# Mutational analysis of a nanobody against a DUF4348 domain-containing protein

The target was a DUF4348 domain-containing protein from unclassified Aquimarina.

Target sequence: MKNVFLIIGGLFFLNSCQFNEKEKEKNTYEIISLLIDKAGRPIKPPPPPEGQEPFFTTNQIDSIMKQSQDVALFPVLEQEKKRFVKDDSYGEEFNNLLKKLATLNDEVLIDISKIEVPKAFKLDIVDTLLLKSDKRHINKNYDILIYFSNISFSDNYTKAVLSIGTTRGYLNGSSAIVFLEKKDGVWKIVYSKEYEIS

Starting nanobody, with both chains numbered sequentially: EVQLLESGGGLVQPGGSLRLSCAASGRTLSDFDVAWFRQAPGKERELVSEITDSGKIDYADSVKGRFTISRDNSKNTLYLQMNSLKPEDTAVYYCNALTLESPYLRYYWGQGTLVTVSS

All structures and binding changes described here were computed, and none was observed experimentally.

## 1. Variant A35L

Relative to the starting design, A35L weakened the predicted association with the target. Both side chains at this CDR1 position only grazed target R136. The binder's F37 lost its packing on R136, and its D33 lost a hydrogen bond to the target K135 backbone, suggesting that the added bulk disturbed nearby residues.

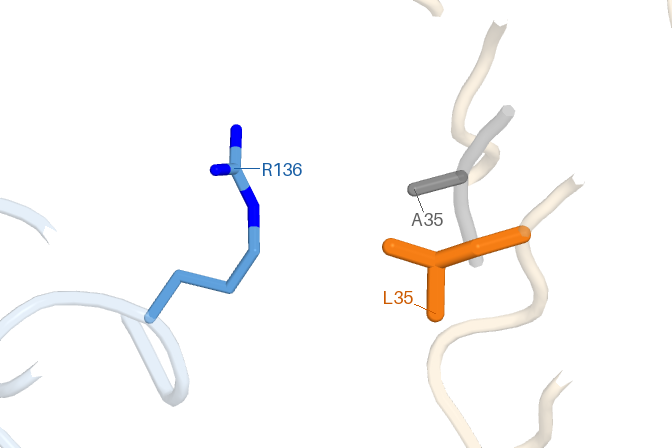
A35L beside target R136, with the old side chain gray, the new one orange and target residues blue. Dashes in these pictures mark polar contacts in a single prediction; the text follows the consensus of the predictions, so the two can differ.

## 2. Variant L105D+Y107W

Predicted affinity fell sharply following L105D+Y107W, and no reliable complex was obtained. These CDR3 mutations replaced a leucine resting on target I138 and T167, and a tyrosine hydrogen-bonded to target N139. Either a charge in a nonpolar site or the larger ring could have been responsible.

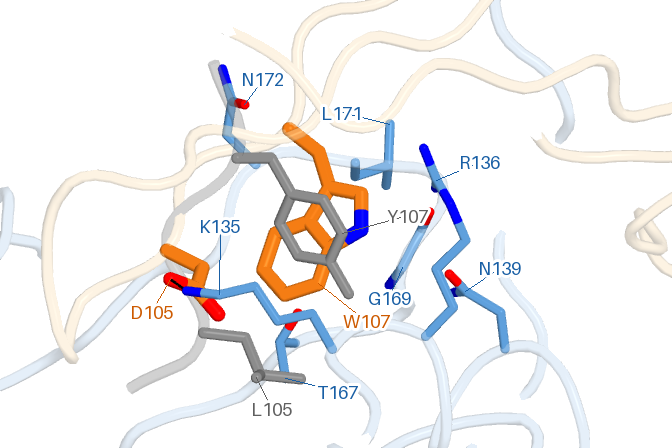
L105D+Y107W with target residues including N139 and T167.

## 3. Variant T99D+Y107I

Modelled binding worsened greatly with T99D+Y107I in CDR3, leaving the binder's placement uncertain. T99 had scarcely reached target K135, whereas Y107 had lain against target N139, T167, Y170 and L171. Isoleucine cannot form a side-chain hydrogen bond to N139, although its effect was not separable from the aspartate's.

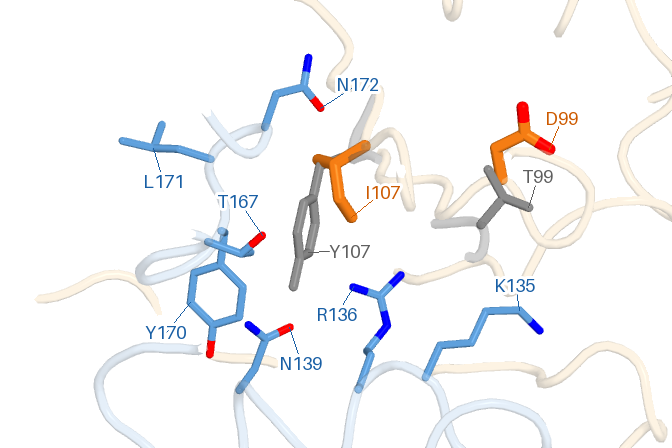
T99D+Y107I laid onto the earlier pose, near target K135, N139 and Y170.

## 4. Variant L105K

L105K alone greatly weakened the predicted association and gave no trustworthy pose. The leucine's site on target I138 and T167 probably offered little compensation for burying a charge. The starting design remained the current lead.

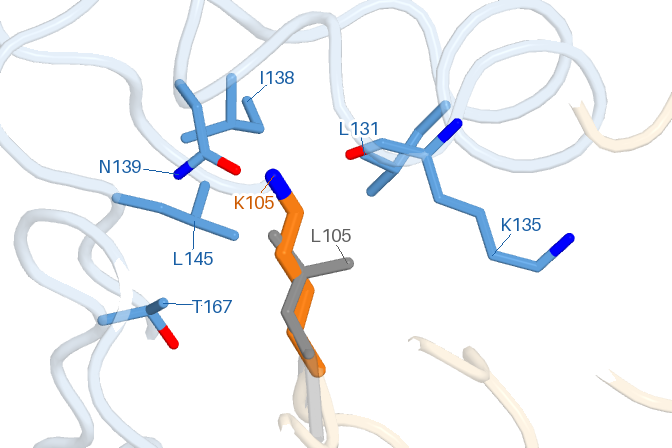
L105K laid onto the earlier pose, near target I138 and T167.

## 5. Variant L98M

Computed affinity increased following L98M in CDR3. Like leucine, methionine packed against target K135 and R136, but the pose shifted. In the binder framework, Q39 and G42 reached target F55, and V92 met target P49, while binder D33 lost some contact with K135. The flexible, unbranched side chain may have permitted this broader interface. The variant became the current lead.

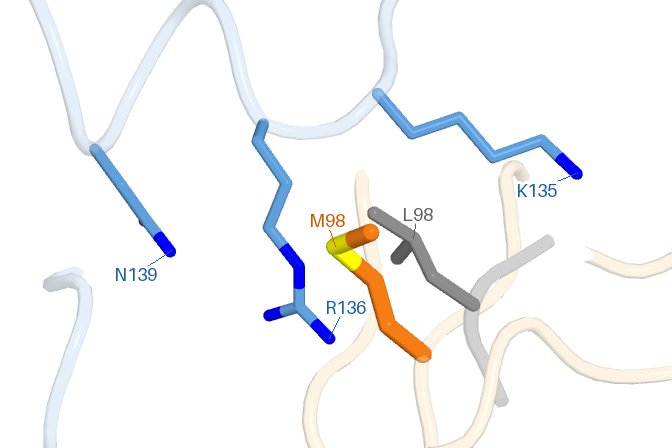
L98M with target K135, R136 and N139.

## 6. Variant P103N+Y107Q

Predicted binding improved with P103N+Y107Q. In CDR3, N103 lay against target F74, whereas proline had contacted target E78 and Y147. Q107 kept the hydrogen bond to target N139 and exchanged ring packing for hydrogen bonds to the target backbone at R168, G169 and L171. An amide, being both donor and acceptor, suits such a loop, but neither mutation was tested alone. Both were carried forward.

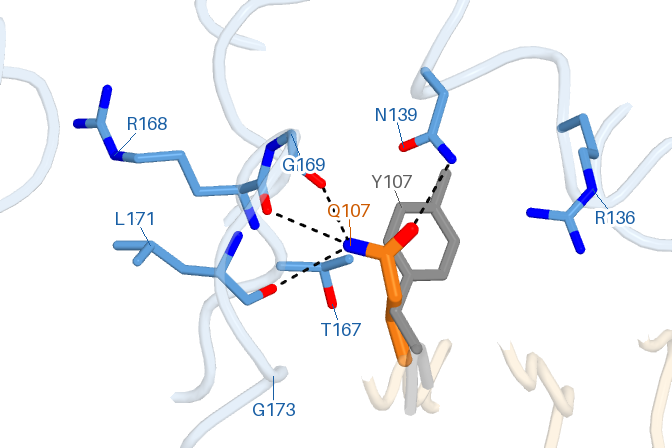
Y107Q with target N139, R168, G169 and L171.

## 7. Variant L105H

Relative to the current lead, L105H greatly weakened the modelled association. Histidine still packed on target L131, L145 and T167, but gave up the leucine's packing on K135 and I138. A new hydrogen bond to the K135 backbone apparently did not compensate for placing a polar ring in this largely aliphatic pocket.

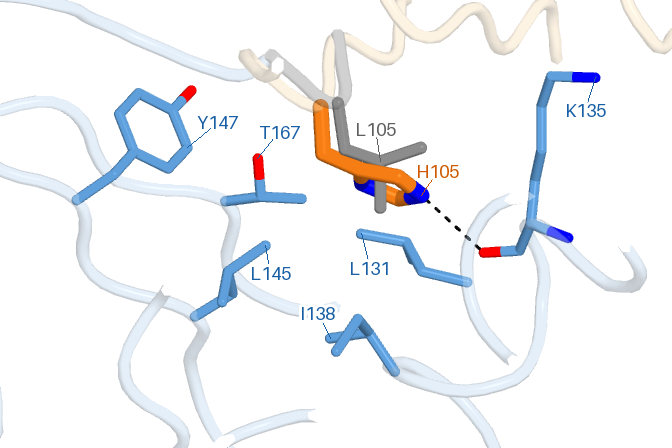
L105H among target L131, K135, I138, L145 and T167.

## 8. Variant Q107F

Expected affinity dropped steeply following Q107F, and the complex could not be modelled with confidence. Phenylalanine cannot reproduce the side-chain hydrogen bonds to target N139 and the loop backbone. Since tyrosine had been accommodated here, the missing polar group seemed a likelier cause than the ring itself.

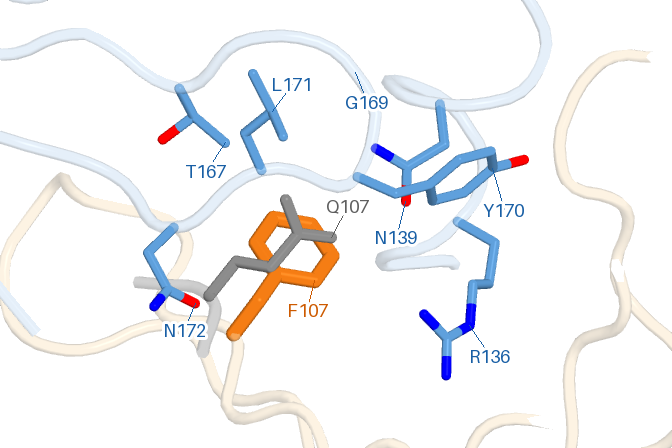
Q107F near target N139, G169, Y170 and L171.

## 9. Variant Y104H

Computed binding improved with Y104H in CDR3. Tyrosine had packed against target Y147 and I197. Histidine retained Y147, gave up I197, and both packed against and hydrogen-bonded to target E78. The smaller ring plausibly placed a donor within reach of the carboxylate. This variant became the current lead.

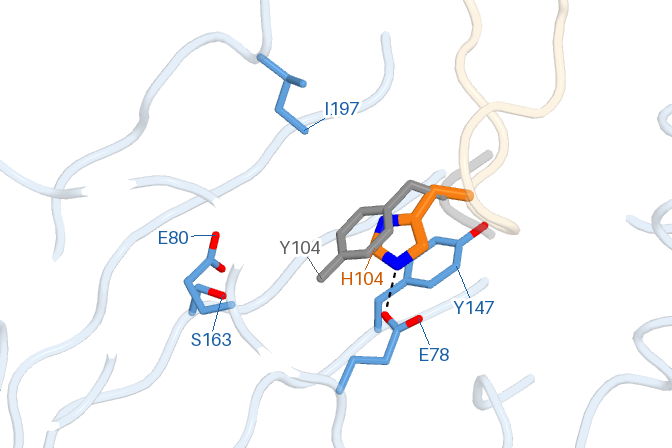
Y104H with target residues including E78, Y147 and I197.

## 10. Variant H104F

Relative to the current lead, H104F weakened the predicted association. Phenylalanine still rested on target Y147 but no longer engaged E78, supporting the inference that histidine's advantage lay in that polar interaction.

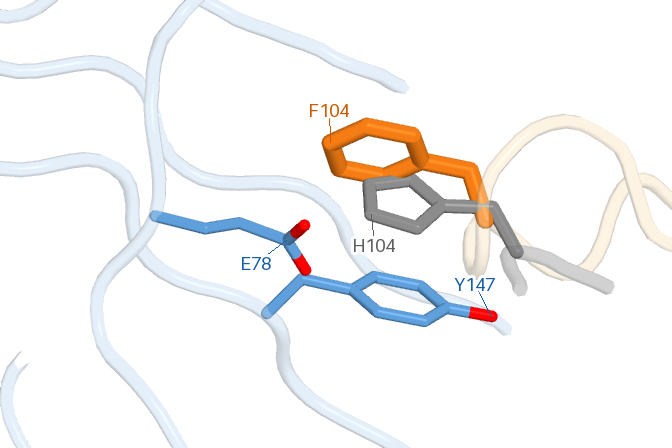
H104F with target E78 and Y147.

## 11. Variant D33H+Y108W

Modelled affinity decreased greatly following D33H+Y108W. In CDR1, H33 retained packing on target K135 but lost the salt bridge. In CDR3, W108 packed against target N172, which tyrosine had only brushed. The pose shifted, separating binder Q39 and G42 from target F55. Either the lost charge pair or the added bulk may have driven the decline.

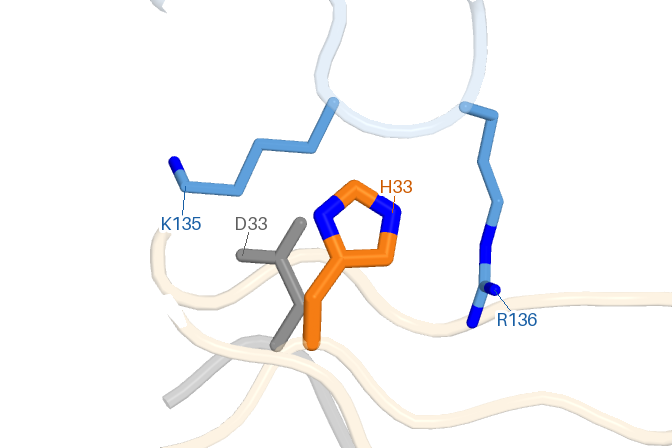
D33H beside target K135 and R136.

## 12. Variant M98N+H104V

Predicted binding worsened markedly with M98N+H104V, and no dependable pose emerged. Asparagine shortened the side chain lying along target K135 and R136, while valine removed the ring that contacted target Y147 and bonded to E78. Their separate contributions were unresolved.

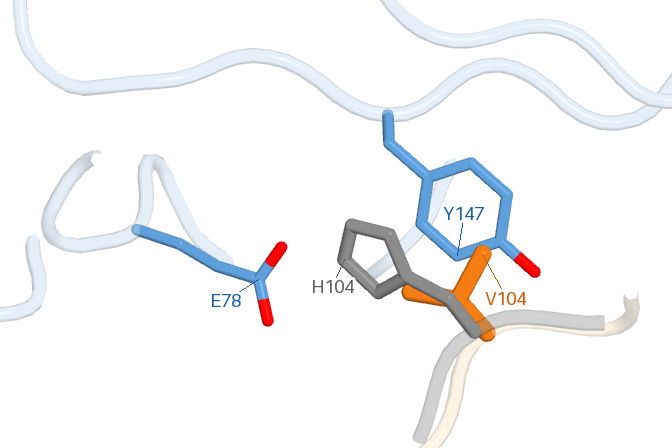
H104V laid onto the earlier pose, beside target E78 and Y147.

## 13. Variant M98W

M98W greatly weakened the computed association, leaving the binding mode undetermined. The space against target K135 and R136 had accepted leucine and methionine, so the rigid indole was probably too large.

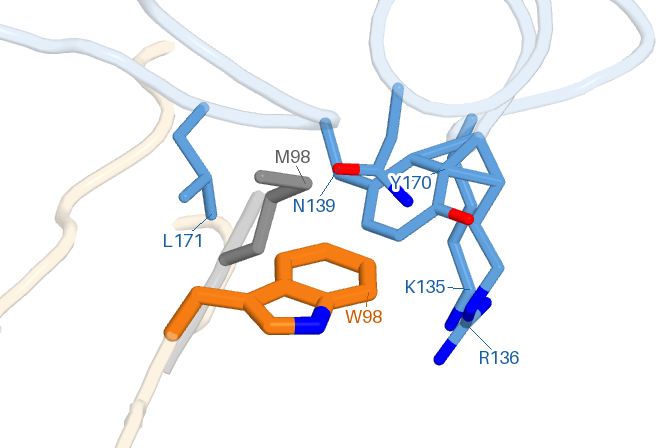
M98W near target K135, R136 and N139.

## 14. Variant D53W+R106V

Predicted affinity fell substantially following D53W+R106V. The CDR2 aspartate had formed a salt bridge with target K135, and the CDR3 arginine had packed against target I197. Each replacement hardly reached the former partner, and either loss could have outweighed the new contacts made by binder Q107 and W109.

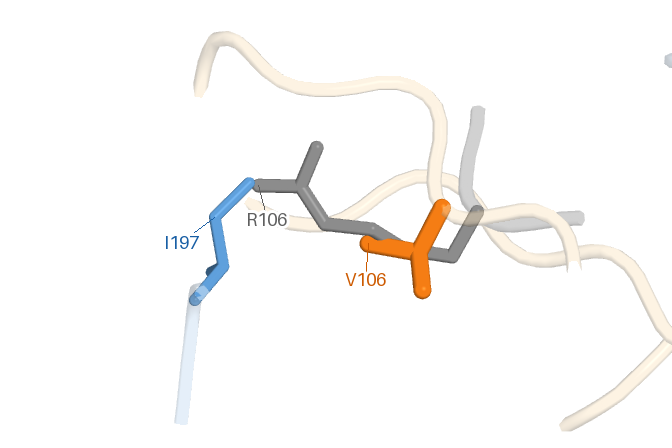
R106V beside target I197.

## 15. Variant V34T+E50D

Modelled binding held roughly steady with V34T+E50D. Position 34 in CDR1 remained marginal to target R136, while the shorter D50 in CDR2 lost the glutamate's packing and salt bridge with it. The contacts did not explain why this cost so little. The current lead was retained.

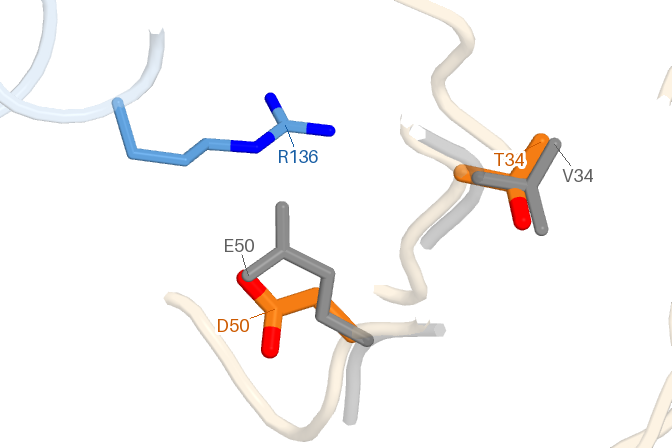
V34T+E50D beside target R136.

## What the predictions favored

The best design, L98M+P103N+Y104H+Y107Q, was predicted to bind far better than the starting nanobody, with moderate confidence in its interface.

Final sequence: EVQLLESGGGLVQPGGSLRLSCAASGRTLSDFDVAWFRQAPGKERELVSEITDSGKIDYADSVKGRFTISRDNSKNTLYLQMNSLKPEDTAVYYCNAMTLESNHLRQYWGQGTLVTVSS

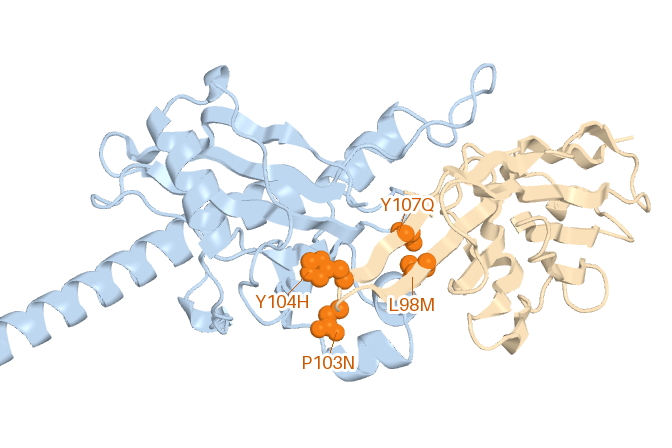
The final complex, with the target pale blue, the binder pale orange and mutated side chains as orange spheres.

CDR3 carried much of the modelled interface. The predictions favored flexible methionine at binder position 98 against target K135 and R136, and leucine at 105 among target L131, I138 and T167. They also favored histidine at 104, pairing with target E78, and a hydrogen-bonding side chain at 107 facing target N139 and the nearby loop. Glutamine served best there, although it was introduced together with N103.

Around this core, binder D33 and D53 complemented target K135, R106 lay against target I197, and the framework reached target P49 and F55. The two aspartates and R106 appeared worth keeping, though each was replaced only in a double mutant, while the E50 salt bridge seemed dispensable. The predictions disfavored added bulk at 35, a large ring at 98, charged or polar residues at 105, and purely nonpolar side chains at 104 and 107.